The target is a PRD domain-containing protein from Clostridioides difficile, and the sequence used here may be just one domain of it. Its site is a largely helical surface with adjoining loops, where hydrophobic side chains lie among charged ones.

Target sequence: MDSVKLFNYVNSSLFTIIELIDENLKSKFKLGYILHCSFMIERCFKNTTFPYNNITELISKNHELYSLIREAFKPTEAYFNILIPDEEIAYIIDMINEYLNK

The starting design is a three-helix minibinder of 71 residues: GSKRKPTREDYRRFYEAFSKAISELPSEELPEKIREILDEYIDKLPDEEEREDYRRFLKLAVEEAEEVAAS

Here is the predicted structure of the unmutated complex.
Amino acid sequence: MDSVKLFNYVNSSLFTIIELIDENLKSKFKLGYILHCSFMIERCFKNTTFPYNNITELISKNHELYSLIREAFKPTEAYFNILIPDEEIAYIIDMINEYLNK
Amino acid sequence: GSKRKPTREDYRRFYEAFSKAISELPSEELPEKIREILDEYIDKLPDEEEREDYRRFLKLAVEEAEEVAAS
């Protein structure tokens, strides 16, 4: 895994979804996003992805955000030749919803 | 002893450690804490090439945490 590329691709995905998130790119949220999403991609490589309960309900309730996250990670999936499972996207949805509901 | 590859349980612990650090620590403590967590992850990697690659990631992540601490 080229982890410098991983860092940069994950960081770039945030810019794609920035309009849903505060523009403060130096916030604790940005740091958490980079760390969690980078390790998400690593888990995809290692085939150790997390399960998620009630995934259908979560995606249904958050379909617009789900679609935006999928779009944001398309370049990452292509570069690393991986497919991020819905269960991992769900953790990203939870992280973003928690931030927005401060 | 011999090192083993990180398990799903190891990744769960790292996920929880990052979440706890981000939510609970003041920003000025984040660079040292993020380094500590990532050093532990790197130490679990059995392949020297992979460890060296993740040391480069560690530098970038700590630099990001330092920017947060400085803001």

None of these binders has been made or assayed, so every structure and binding effect is a prediction. Replacements are always in the binder, and each variant is built on and compared with the incumbent, the best design so far.

## Variant 1

The replacements are Y to W at position 11, Y to F at 41 and Y to I at 54. Y11, in helix 1, lies against target F39, E42, R43 and F50, while the other two tyrosines hydrogen-bond to E42. Predicted binding is greatly reduced. W11 keeps only F50, F41 loses contact and I54 rests on F39. Stripping so many contacts from around E42 probably contributes.

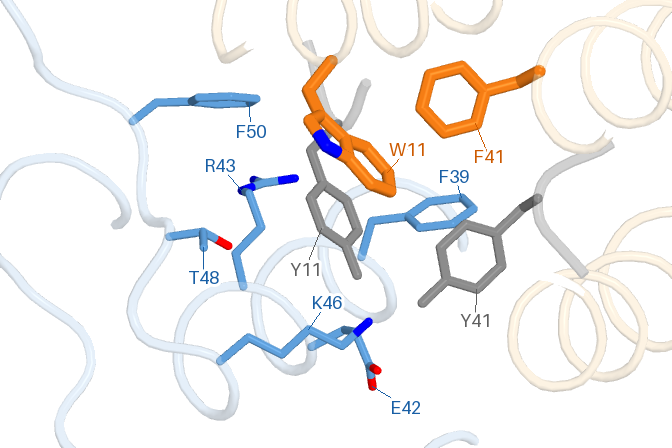
Y to W at 11 and Y to F at 41 near target F39, E42 and F50, with old side chains gray, new ones orange and target residues blue. Only one of the repeated predictions is pictured each time, with dashes for its possible hydrogen bonds; the text counts only contacts that most of the models share.

## Variant 2

This variant has R to L at position 12, S to H at 19 and A to F at 61. R12 and S19 hydrogen-bond to target Y91 and H36, respectively, and A61 grazes F7, L31 and L35. It is predicted to bind far more weakly. Both bonds vanish, and F61 presses on target L31, I34 and L35, perhaps too bulky for that space.

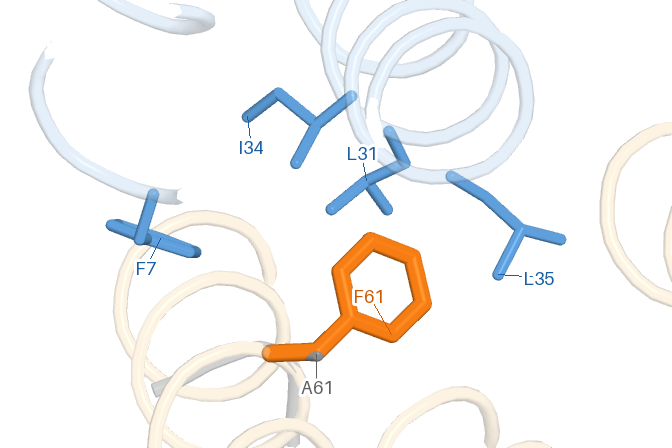
A to F at 61, with target F7, L31, I34 and L35.

## Variant 3

I to L at position 22 accompanies L to T at 60. I22 sits against target K28, L31 and G32, and L60 covers V4 and F7. Predicted binding falls sharply, and no reliable bound structure emerges. Altered shape at 22 or added polarity at 60 could be responsible.

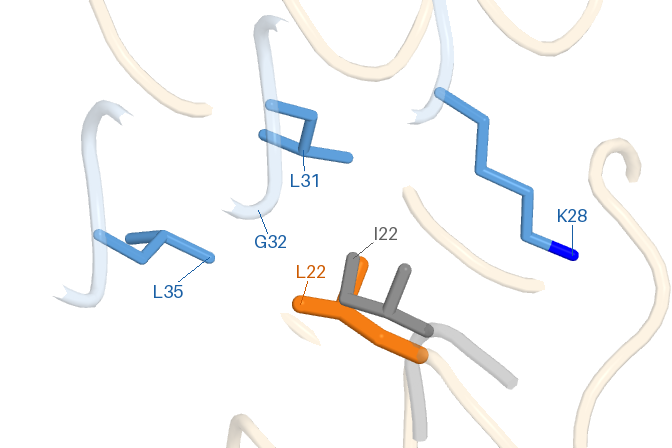
I to L at 22, with target K28, L31, G32 and L35.

## Variant 4

Next come F to L at position 18, Y to T at 41 and L to F at 60. F18 touches target L35 and F39, Y41 meets F39 and E42, and L60 covers V4 and F7. Predicted binding is essentially unchanged, and the incumbent stays. All three positions lose contacts, as does Y11, but binder F14 and Y15 now reach target F39 and may compensate.

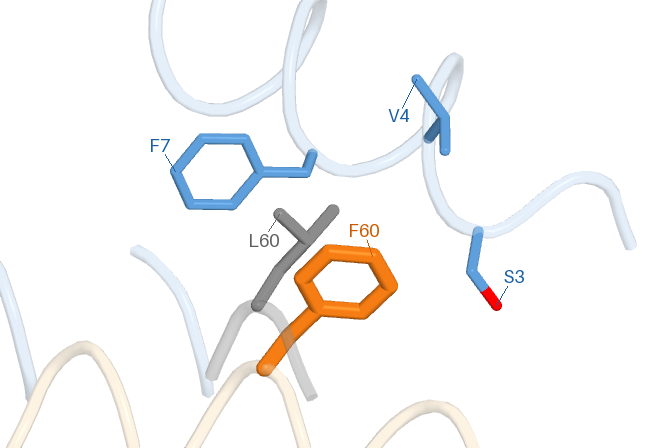
L to F at 60, with target S3, V4 and F7.

## Variant 5

Here the replacements are R to P at position 12, Y to W at 41 and L to A at 45. R12 contacts target F50 and Y91, Y41 contacts F39 and E42, and L45, in a loop, brushes K46. Much weaker binding is predicted. The binder shifts, and none of the new residues holds a steady contact. Proline, lacking a backbone NH, may distort helix 1.

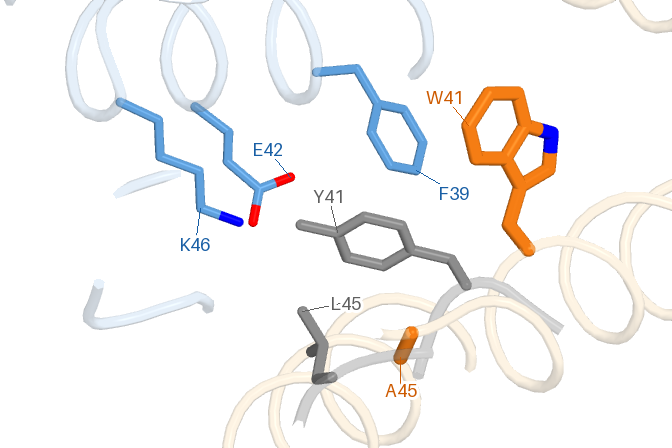
Y to W at 41 and L to A at 45, with target F39, E42 and K46.

## Variant 6

Helix 3 receives D to S at position 53 and Y to M at 54. D53 hydrogen-bonds to target S3 but sits near the like-charged D2, and Y54 bonds to E42. Predicted binding is improved, and this pair is carried forward. S53 keeps bonds to S3 and adds the backbone of target M1, while M54 makes only light contact. Relief of charge repulsion is a plausible cause, though neither replacement is tried alone.

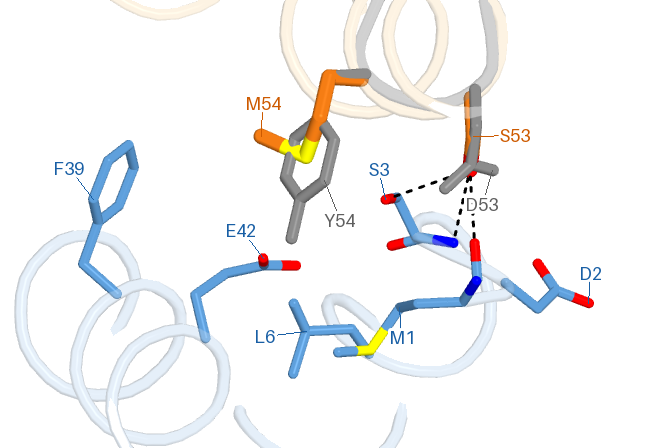
D to S at 53 and Y to M at 54, with target M1, D2, S3 and E42.

## Variant 7

R to E at position 12 is paired with K to R at 44. R12 lies on target F50 and bonds to Y91, while K44 has no lasting contact. Predicted binding is about level, so neither is kept. E12 retains F50 without the Y91 bond, and R44 stays clear of the target. Positive charge at 12 seems dispensable.

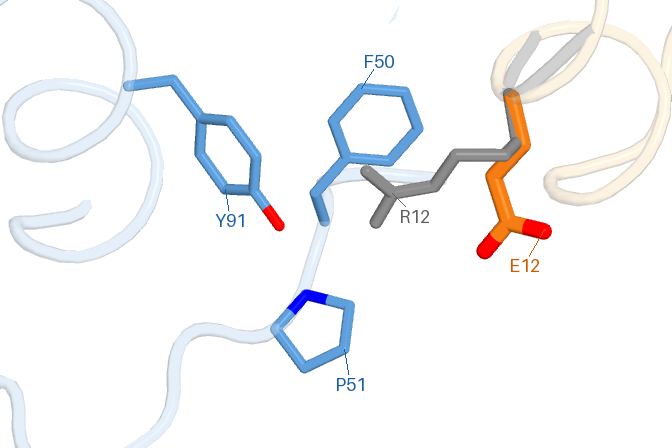
R to E at 12, with target F50, P51 and Y91.

## Variant 8

The replacements are P to A at position 6, I to V at 34 and E to M at 50. P6 skims target T48, I34 touches L35, and E50 forms a salt bridge with K46, close to the like-charged E42. Predicted binding is severely reduced, with no dependable placement of the binder. Methionine cannot form that bridge, but the other two replacements may matter as much.

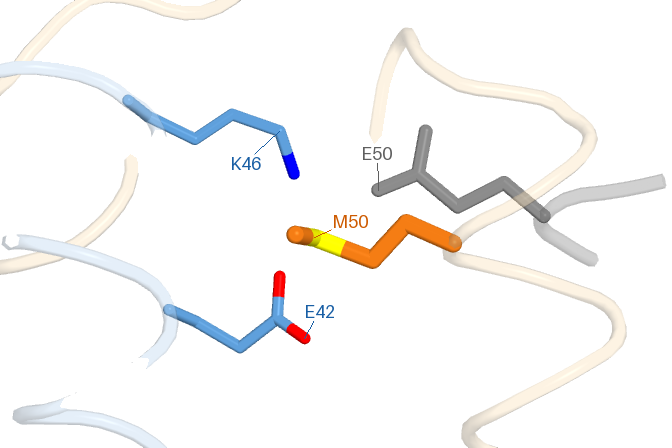
E to M at 50, overlaid on the earlier design's pose, with target E42 and K46.

## Variant 9

P to S at position 6 comes with E to W at 64. P6 lightly touches target T48, while E64 lies along L31 and I34 and pairs with the charge of K30. The variant is predicted to bind much more weakly. S6 makes no steady contact, W64 moves onto target F7, I34 and L35, and binder R8 loses its bonds to N47 and T48. Losing proline may loosen the start of helix 1, or tryptophan may displace the binder.

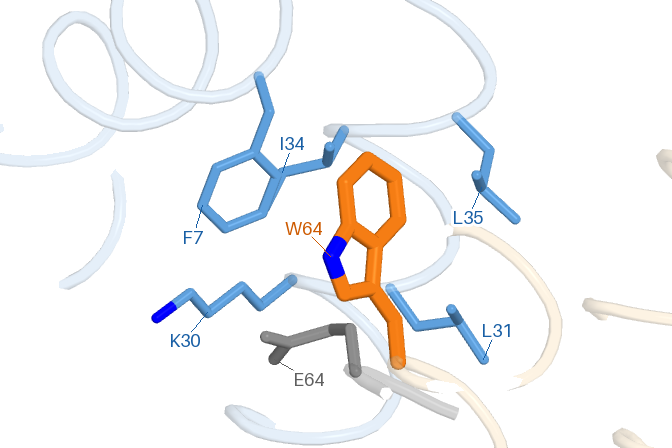
E to W at 64, with target F7, K30, L31, I34 and L35.

## Variant 10

This variant combines R to K at position 8, L to P at 25 and L to A at 60. R8 hydrogen-bonds to the target backbone at N47, T48 and T49, the backbone of L25 bonds to K28, and L60 covers V4 and F7. Predicted binding drops steeply, leaving no trustworthy complex. Lysine cannot match arginine's spread of hydrogen-bond donors, which is one possible cause among three.

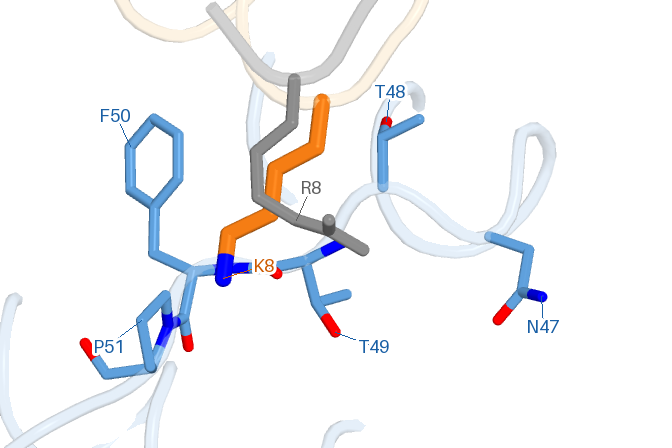
R to K at 8, overlaid on the earlier design's pose, with the target loop from N47 to P51.

## Variant 11

The replacements are F to L at position 14, Y to D at 15 and S to Q at 71. F14 has no stable contact, Y15 rests on target H36, F50 and Y91, and S71 just reaches S27. The variant is predicted to bind more tightly and becomes the incumbent. L14 meets target F39, D15 hydrogen-bonds to H36 while still touching F50, and Q71 bonds to S27. Binder M54 also settles onto F39. Fuller cover of that ring and a carboxylate partner for histidine may both help.

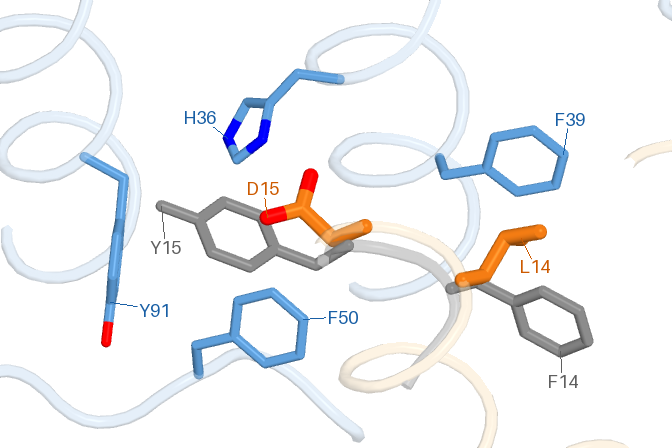
Y to D at 15 and F to L at 14, with target H36, F39, F50 and Y91.

## Variant 12

Y to S at position 11 joins L to A at 60 and A to Y at 65. Y11 spans target F39, E42, R43, T48 and F50, L60 covers V4 and F7, and A65 touches L31. Predicted binding is reduced. S11 bonds to R43 and keeps F50, A60 keeps only F7, and Y65 adds S27. The two smaller side chains probably leave too much surface uncovered.

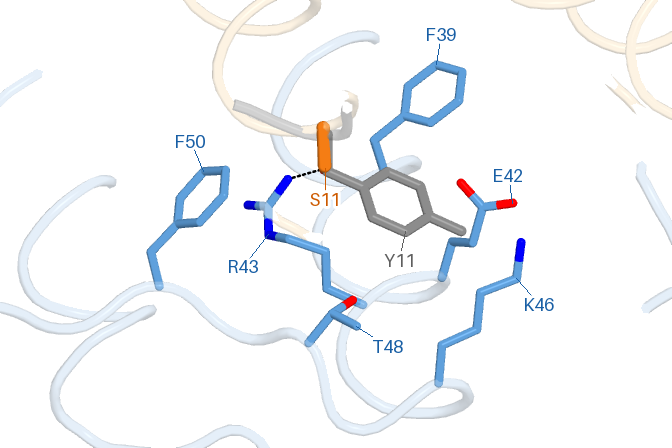
Y to S at 11, with target F39, E42, R43 and F50.

## Variant 13

I to V at position 34 returns, now with F to H at 57. I34 touches target L35, and F57 nestles among F7, L35, S38 and F39. A large loss of binding is predicted, with no credible bound arrangement. Polar histidine may suit this oily patch poorly, although V34 is also shared with variant 8.

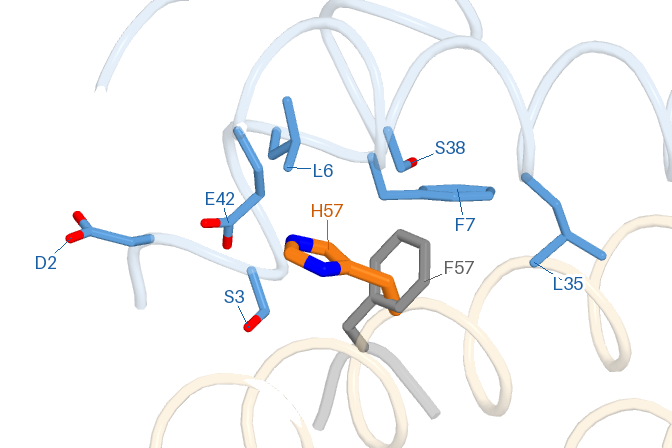
F to H at 57, with target F7, L35, S38 and E42.

## Variant 14

Here the replacements are L to I at position 38, F to L at 57 and V to F at 68. L38 and F57 both touch target F39, F57 also meets F7, L35 and S38, and V68 contacts S27, K28 and L31. Predicted binding is strongly reduced. Neither I38 nor L57 reaches F39, and F68 leaves L31 for target K26, S27 and K30. Cover of two hydrophobic residues thins, which may explain the loss.

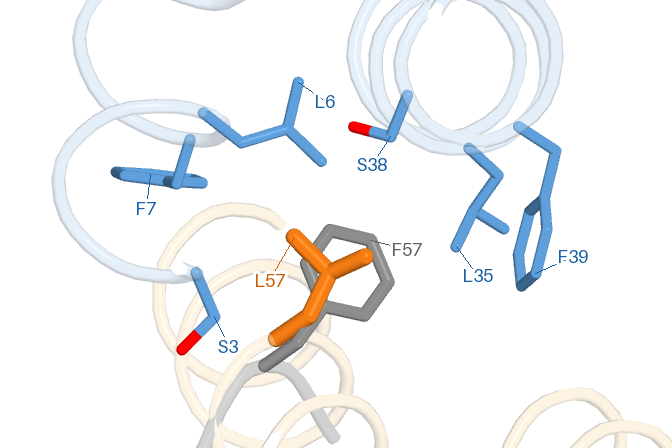
F to L at 57, with target F7, L35, S38 and F39.

## Variant 15

Helix 1 takes Y to L at position 11 and I to W at 22. Y11 stretches from target F39 to F50 and bonds to E42, while I22 lies on K28 and L31. The result is predicted to bind far more weakly. L11 keeps only R43 and F50, and W22 adds G32 and L35. The extra contacts apparently cannot offset losing tyrosine, or themselves reflect crowding.

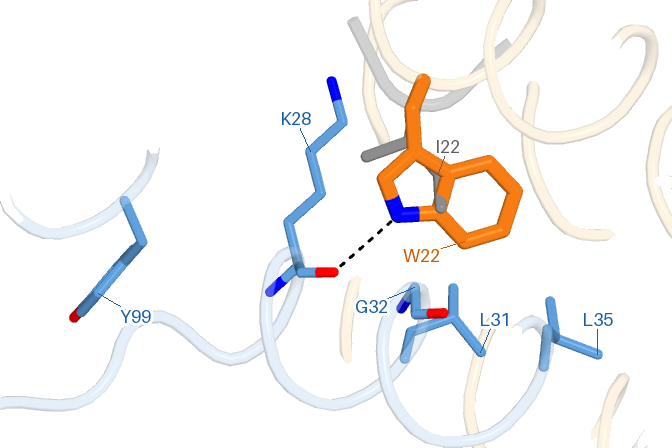
I to W at 22, with target K28, L31, G32 and L35.

## Variant 16

The replacements are R to Y at position 12, R to Y at 56 and Q to S at 71. R12 contacts target F50 and Y91, R56 grazes V4, and Q71 bonds to S27. Predicted binding hardly moves, and the incumbent stands. Y12 keeps F50, Y56 lies on S3 and V4, and S71 also bonds to S27, so glutamine seems unnecessary there. Both tolerated replacements at 12 preserve the F50 contact.

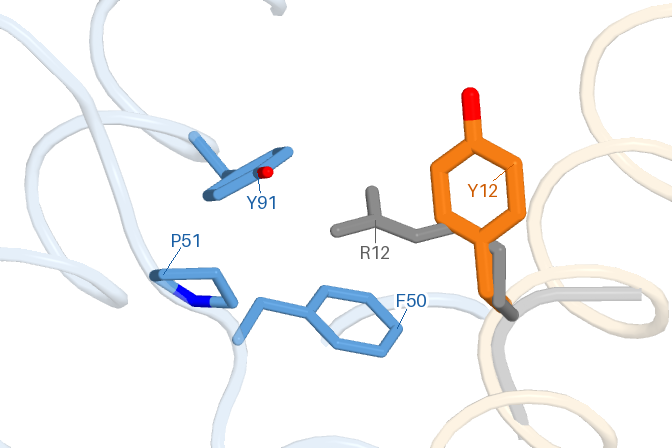
R to Y at 12, with target F50, P51 and Y91.

## Variant 17

D to T at position 15 is combined with L to Y at 38. D15 bonds to target H36 and touches F50, and L38 sits on F39. Predicted binding is greatly reduced. T15 keeps F50 but loses H36. Y38 still touches F39, while binder M54 loses it, suggesting that the larger ring disturbs its neighbors.

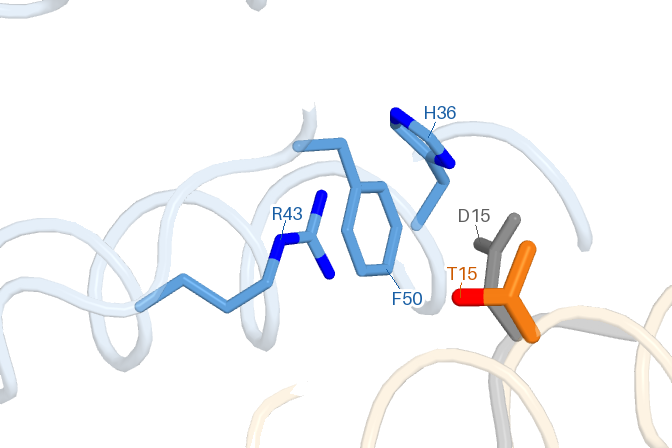
D to T at 15, with target H36, R43 and F50.

## Variant 18

F to L at position 57 recurs, alongside E to V at 64. F57 contacts target F7, L35, S38 and F39, while E64 lies on L31 and I34 and forms a salt bridge with K30. Predicted binding is about the same, and neither is adopted. L57 retains F39 this time, V64 touches F7, K30 and L31, and binder E67 takes over the bridge. Leucine at 57 therefore seems unlikely to explain variant 14 by itself.

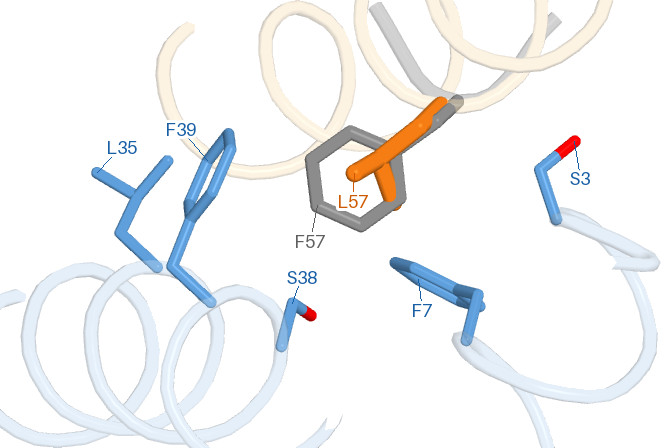
F to L at 57, with target F7, L35, S38 and F39.

## Variant 19

D to R at position 15 comes with E to Y at 64. D15 bonds to target H36, and E64 pairs with K30. No appreciable change in binding is predicted, so the incumbent remains. R15 lies on target F50 and Y91, Y64 adds F7 and a hydrogen bond to N11, and binder E67 again partners K30. The H36 bond appears replaceable when other contacts make up for it.

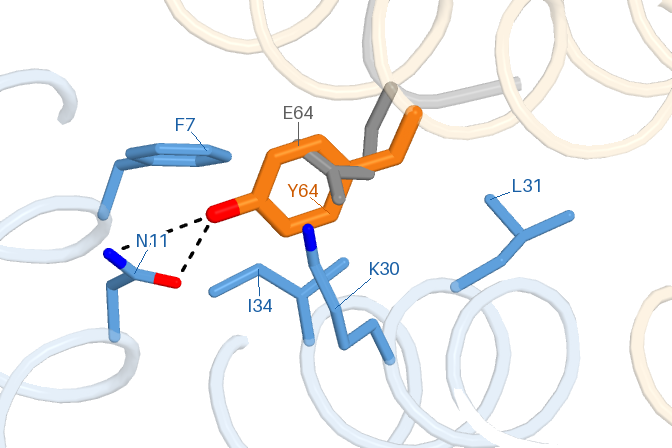
E to Y at 64, with target F7, N11, K30, L31 and I34.

## The final design

The best design is variant 11, which differs from the start by L14, D15, S53, M54 and Q71. Its interface is modelled with confidence, and it is predicted to bind more tightly than the starting design.

Final sequence: GSKRKPTREDYRRLDEAFSKAISELPSEELPEKIREILDEYIDKLPDEEERESMRRFLKLAVEEAEEVAAQ

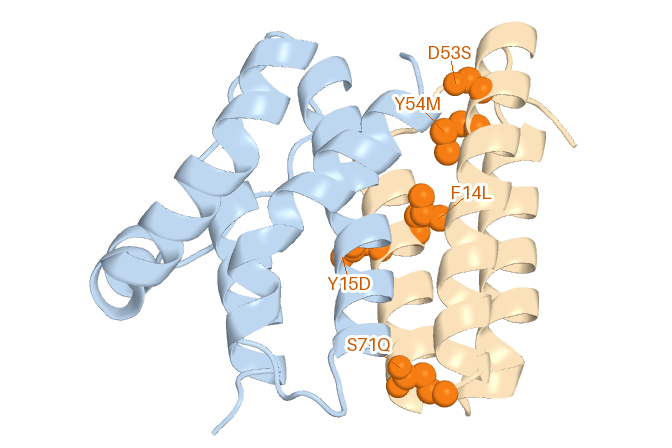
The final complex, with the target pale blue, the binder pale orange and side chains that differ from the start as orange spheres.

## What the target wants

The predictions favor hydrophobic cover of target F39, L35, L31 and F7, supplied by binder positions 14, 18, 22, 34, 38, 54, 57, 60 and 68. Position 57 accepts phenylalanine or, in one setting, leucine. Variants that alter I22, I34 or L38 all fare poorly, as do those with a small residue at 60, though always alongside other replacements.

Around this core, the predictions favor tyrosine at 11 to span target F39, E42 and F50, arginine at 8 for the loop backbone, and glutamate at 50 facing K46. Target D2 appears to prefer a neutral hydrogen-bonding residue at 53, and K30 an acid at 64 or 67. Aspartate at 15 suits target H36 without being essential, and positions 12, 56 and 71 allow some variety. The changes to avoid, on these mostly combined predictions, are removing P6, putting proline in helix 1, adding polarity to the hydrophobic core, and placing tryptophan at 11, 22, 41 or 64.